# Fitting a minibinder to an archaeal PIN domain

The surface this binder covers is mostly helical. Aromatic and aliphatic side chains offer places to pack, while a patch of glutamates and a scattering of arginines supply charge. It belongs to a putative nucleic acid-binding protein from Archaea that contains a PIN domain.

Target sequence: MSTRSVYLDSSAILKRYLNENGSDLVKKAFRDAYRGEVKLAFSFWNIGEVIGIFDKKLRRGQLTEEEFNFLKRGFLAEVKRFTRLGVLEVVPVHSLLLADAWELIERYHIYQADALQIVSAKYVKADAFYTADKRLHEVALKEGLNSILVGVRE

The starting design is an 80-residue minibinder that meets the target mainly through its second and third helices.

Starting sequence: SPLLADSERLFKKFERLFKKLEADPHGPEARRLKIQSMKIAFQLLENLDNSEDDPKEDIDMIMEMALEAFDKLPEFISNN

Every structure and outcome here comes from a computer prediction, with no assay behind it. Each mutant is built from and compared with the incumbent, the best design so far.

## Helix 2 and the acidic patch

The first substitution is M38->K, replacing a binder methionine that rests against target E66 and F70. The calculation strongly disfavors it, and the complex can no longer be modelled with confidence. Lysine might seem a good partner for a glutamate, but its charged tip probably suits the neighboring phenylalanine ring poorly.

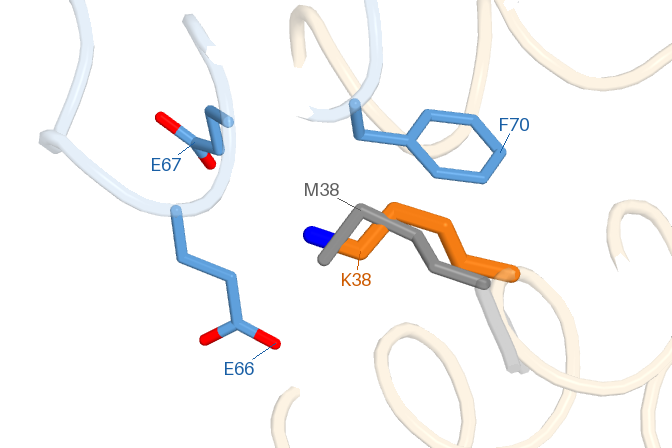
M38->K, with the old side chain in gray, the new one in orange, and target E66, E67 and F70 in blue. Here and below, any dashes link polar atoms that lie close in one sampled model; the description keeps to bonds found in a majority of the models.

M38->N puts a short, neutral amide at the same contact with target E66 and F70. Computed binding goes down sharply, again without a reliable pose. Taken together, these mutants suggest that the position needs methionine's nonpolar reach.

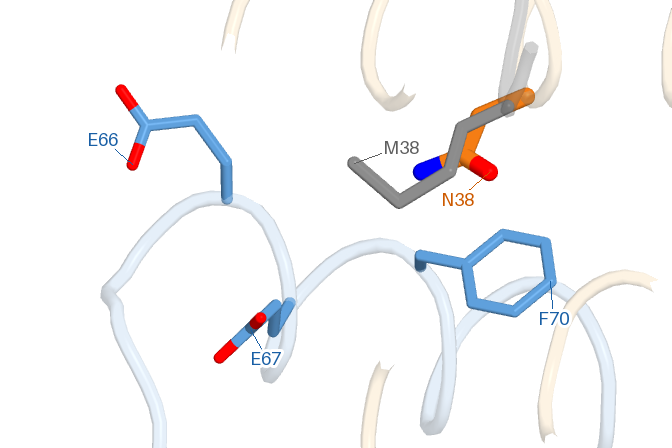
M38->N beside target E66, E67 and F70.

One turn away, binder K34 forms a salt bridge with target E67, and K34->G removes its side chain. This is predicted to diminish binding greatly. No dependable structure emerges, so the cause could be the missing charge pair, glycine's tendency to loosen helices, or both.

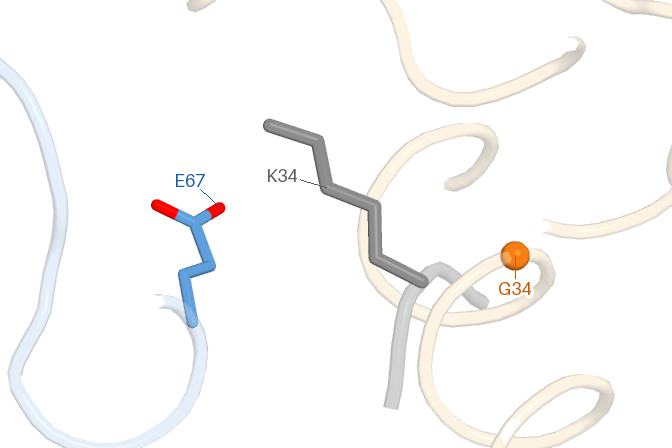
K34->G with target E67.

K34->D reverses the charge facing target E67. The mutant is heavily disfavored by the calculation, and its placement is uncertain. Like glycine, aspartate gives up the salt bridge, and it probably adds repulsion from the acidic patch.

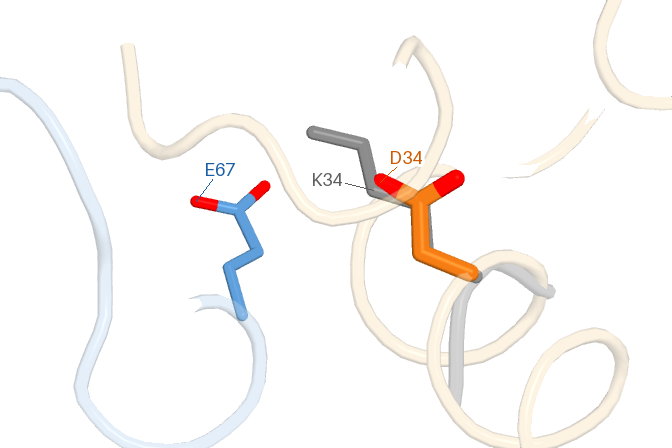
K34->D, overlaid on the earlier design's pose, with target E67.

## Along helix 3

Binder E64 pairs with target R31 and R35, and E64->Y exchanges its acid for an aromatic ring. Computed binding goes down. There is no trustworthy pose to inspect, but losing a negative charge beside these arginines is a plausible cause.

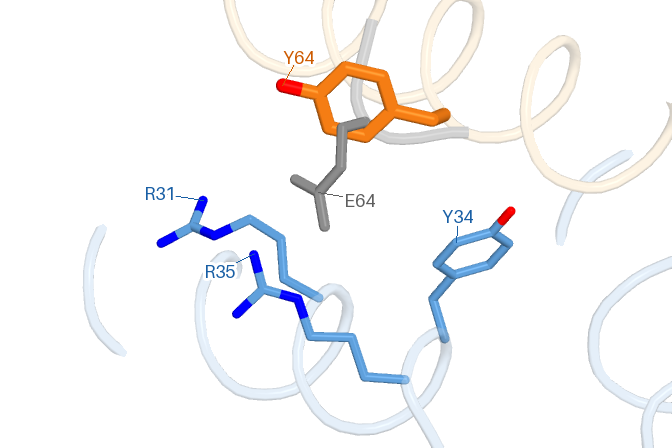
E64->Y among target R31, Y34 and R35.

L73->S shrinks a binder leucine that leans on target F70. The calculation disfavors the change and does not settle on a clear arrangement of the chains. Serine is presumably too small and polar to cover the ring as leucine does.

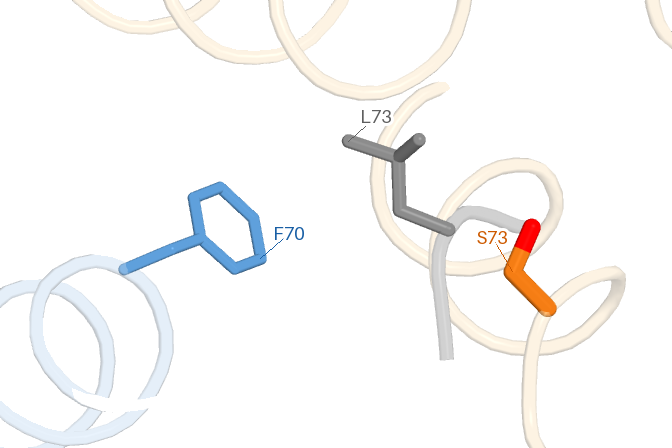
L73->S, overlaid on the earlier design's pose, with target F70.

Binder D71 makes salt bridges with target R16 and R31, and meets target K27 through packing and a backbone hydrogen bond. D71->L is predicted to diminish binding. The resulting pose is unreliable, though leucine's inability to pair with arginine offers a likely explanation.

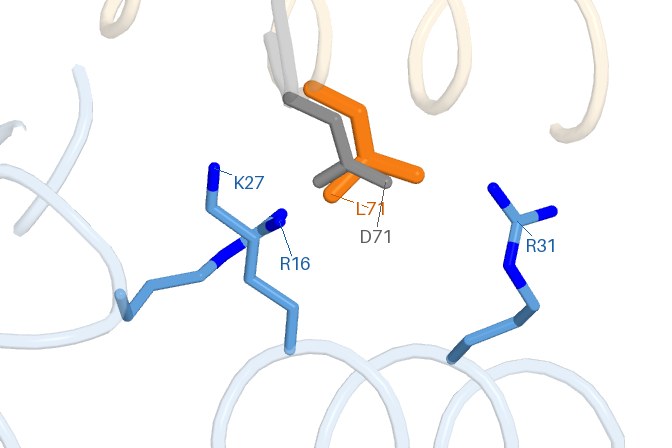
D71->L with target R16, K27 and R31.

I77->D replaces a binder isoleucine nestled against target E67, F70 and L71. Computed binding falls, and the binder finds no convincing position. Aspartate would bring a charge against nonpolar side chains and close to another acid, both probably costly.

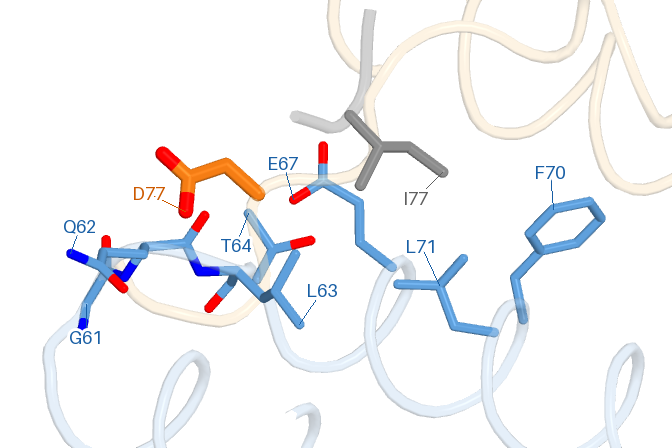
I77->D, overlaid on the earlier design's pose, with nearby target residues including E67, F70 and L71.

Binder L67 lies against target R31 and Y34, and L67->I moves its branch point closer to the backbone. The calculation favors this mutant, which becomes the incumbent. Isoleucine touches the same residues, while binder E64 and E68 lose their salt bridges to target R31. Its shape may fit better, but the contacts do not explain the gain.

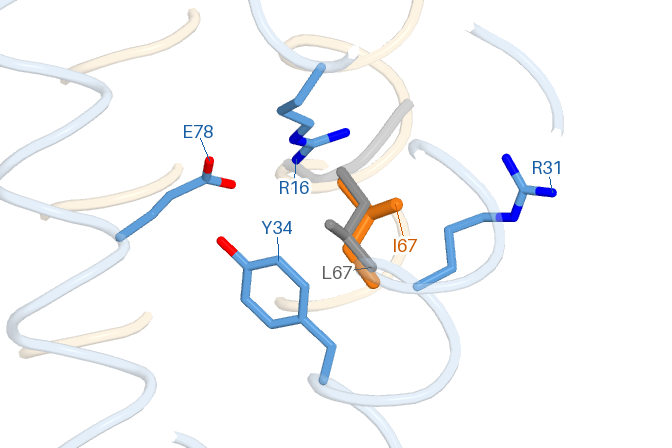
L67->I with target R16, R31, Y34 and E78.

## Around target Y34, R35 and R81

With I67 carried forward, binder E64 pairs with target R35 alone. E64->W replaces it with the largest aromatic side chain, and computed binding drops steeply. Tryptophan settles against target Y34 and new contacts appear elsewhere, but binder R31 and I35 let go of target E66, and binder F42 leaves target G74. Trading charge for bulk may shift the whole binder.

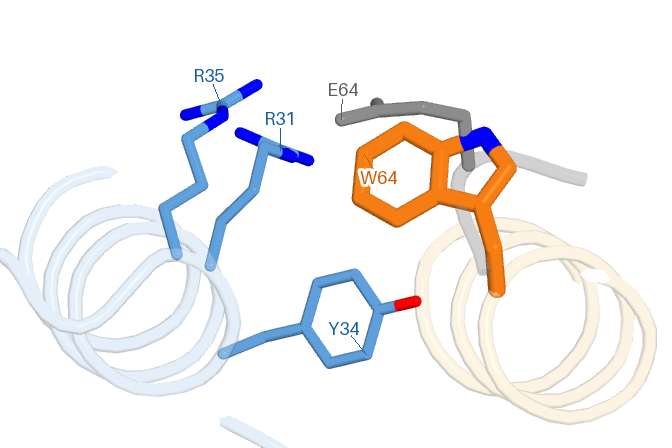
E64->W among target R31, Y34 and R35.

On helix 2, L48->I alters a binder leucine that sits against target R81. It is strongly disfavored by the calculation. Isoleucine keeps that contact and adds a backbone hydrogen bond to the arginine. However, binder D49 loses its salt bridge to the same residue, and binder F42 parts from target F70 and G74. Branching near the backbone may disturb how this helix lies.

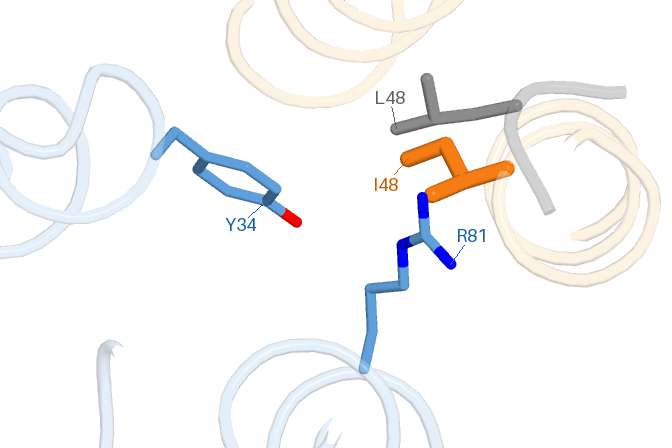
L48->I with target Y34 and R81.

M63->E puts an acid in place of a binder methionine that touches target Y34. The prediction is for greatly diminished binding. Glutamate still reaches the tyrosine, while binder A41 loses contact with target F70. A likely cost is partly shielding a charged group from water.

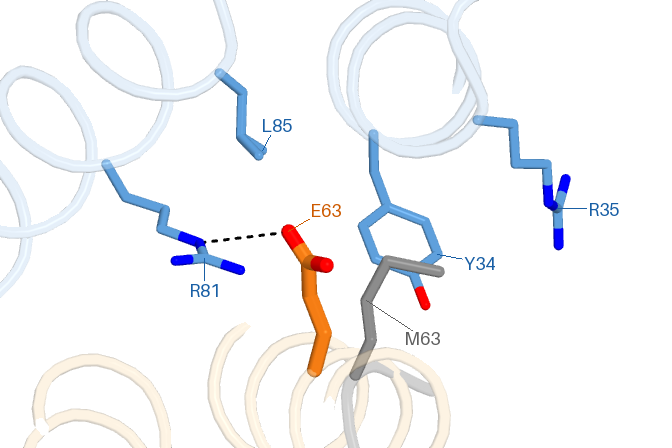
M63->E with target Y34, R35, R81 and L85.

M63->Q replaces the same methionine, against target Y34, with glutamate's neutral counterpart. Computed binding goes up, and Q63 joins I67 in the incumbent. Glutamine retains the packing and hydrogen bonds to the tyrosine's backbone. Binder L45 also picks up target A77, and binder F70 reaches target E78. The site seems to reward hydrogen bonding without a formal charge.

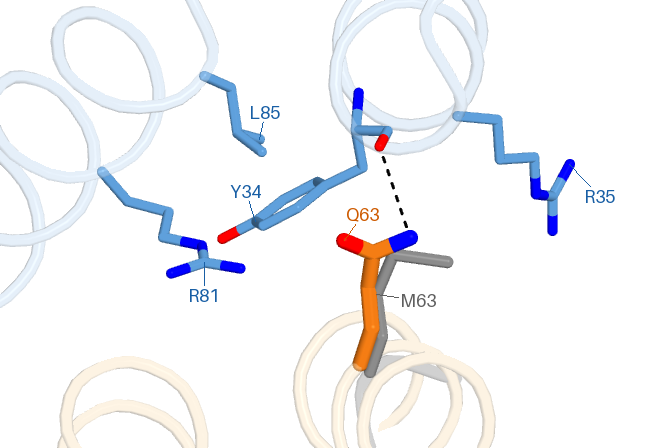
M63->Q with target Y34, R35, R81 and L85.

Next door, E64->A trims away the binder acid paired with target R35. The calculation disfavors this by a wide margin. Alanine has no consistent partner on the target, and binder F70 loses target E78. Since small and large replacements all fare worse, the missing charge is the likeliest common cause.

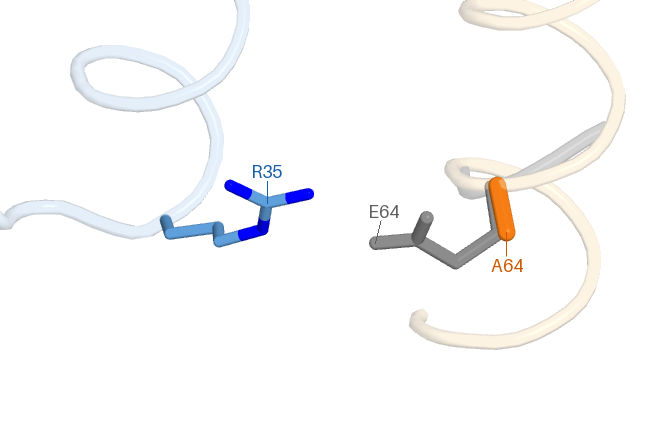
E64->A with target R35.

## Helix 3 and the target's aromatic rings

L73->M offers a more flexible nonpolar side chain where the binder's leucine meets target F70. Computed binding is essentially unchanged, so the incumbent keeps leucine. Methionine covers the same ring, and binder S78 gains a backbone hydrogen bond with target E67. Set beside the serine mutant, this suggests that nonpolar bulk matters more here than exact shape.

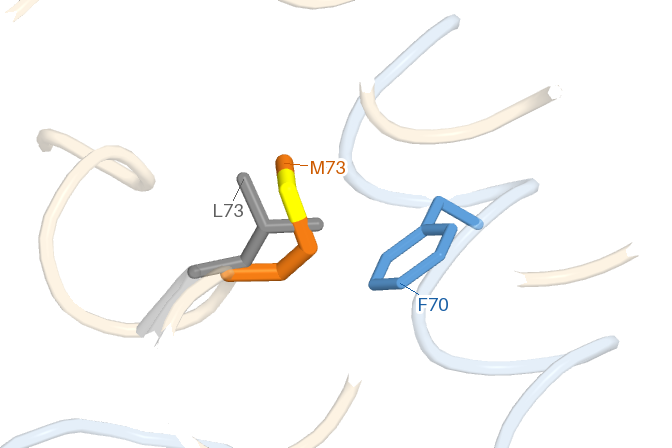
L73->M with target F70.

Binder Q63 rests on target Y34 and hydrogen bonds to its backbone. Q63->R makes the side chain longer and positive, and is predicted to diminish binding severely. Arginine keeps the packing without the hydrogen bond, while binder M38 loses target E66 and binder F70 loses target F70. Its charge may be unwelcome near target R35 and R81.

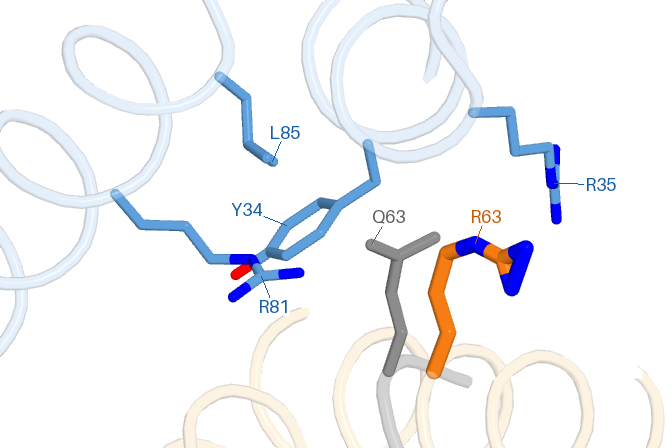
Q63->R with target Y34, R35, R81 and L85.

Q63->L swaps the amide bonded to target Y34 for a branched hydrocarbon. Computed binding goes far down. Leucine touches the tyrosine but cannot supply the hydrogen bond, and the contacts with target A77 and E78 disappear. Methionine also lacks that bond, so leucine's shorter, branched shape may add to the cost.

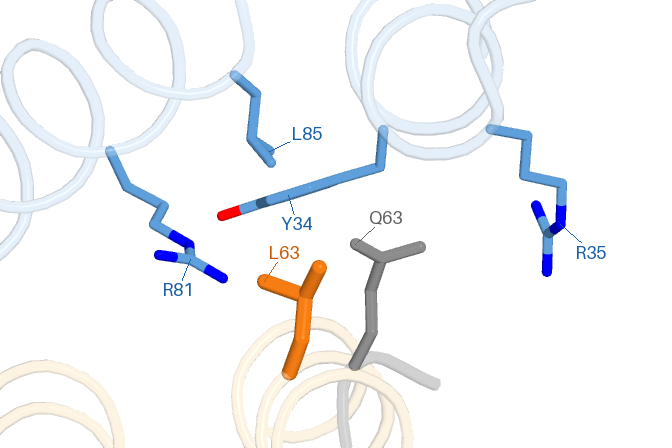
Q63->L with target Y34, R35, R81 and L85.

P74->Y replaces a proline in the binder's third helix that touches only target Y17 in the incumbent. It is predicted to boost binding greatly, and the mutant becomes the incumbent. Tyrosine spans target R16, Y17, F70 and L71, and binder K34 gains packing against target E67. Some contacts lapse: binder L45 with target A77, binder E64 with target R35, and binder F70 with target G74. The ring probably fills space that proline leaves open, and removing proline may also steady the helix.

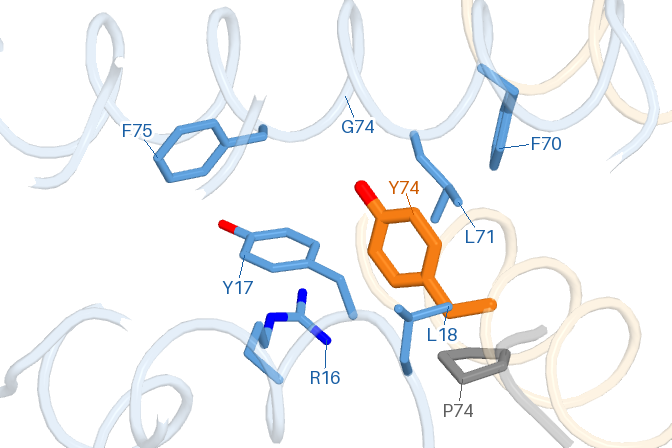
P74->Y with surrounding target residues including R16, Y17, F70 and L71.

## The whole interface

The best design overall carries L67->I, M63->Q and P74->Y. The calculation strongly favors it over the start and models its interface with confidence.

Final sequence: SPLLADSERLFKKFERLFKKLEADPHGPEARRLKIQSMKIAFQLLENLDNSEDDPKEDIDMIQEMAIEAFDKLYEFISNN

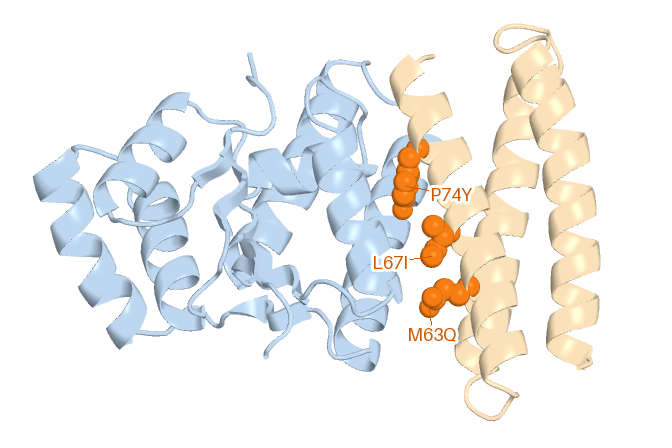
The final complex, with the target in pale blue, the binder in pale orange, and side chains that differ from the start as orange spheres.

The predictions favor a binder that covers target F70 and its neighbors with substantial nonpolar or aromatic side chains: methionine at binder position 38, leucine or methionine at 73, tyrosine at 74 and isoleucine at 77. The small polar or charged replacements tried at 38, 73 and 77 are all disfavored.

Against target Y34, the preferred binder residues are I67 and Q63. In the final model the glutamine hydrogen bonds to target R81, so its neutral amide may matter more than any particular partner. Glutamate, arginine and leucine all fare poorly there. Branching preferences are local, too, since binder position 48 favors leucine over isoleucine.

Around this packing, the predictions favor complementary charges. In the final model, binder K34 pairs with target E67, binder E64 with target R31, and binder D71 with target R16. Binder R31, D49 and E52 also form salt bridges, though no mutant tests them. For computed binding, the changes to avoid are those that remove the charges at binder positions 34, 64 and 71 or thin the nonpolar cover over target F70.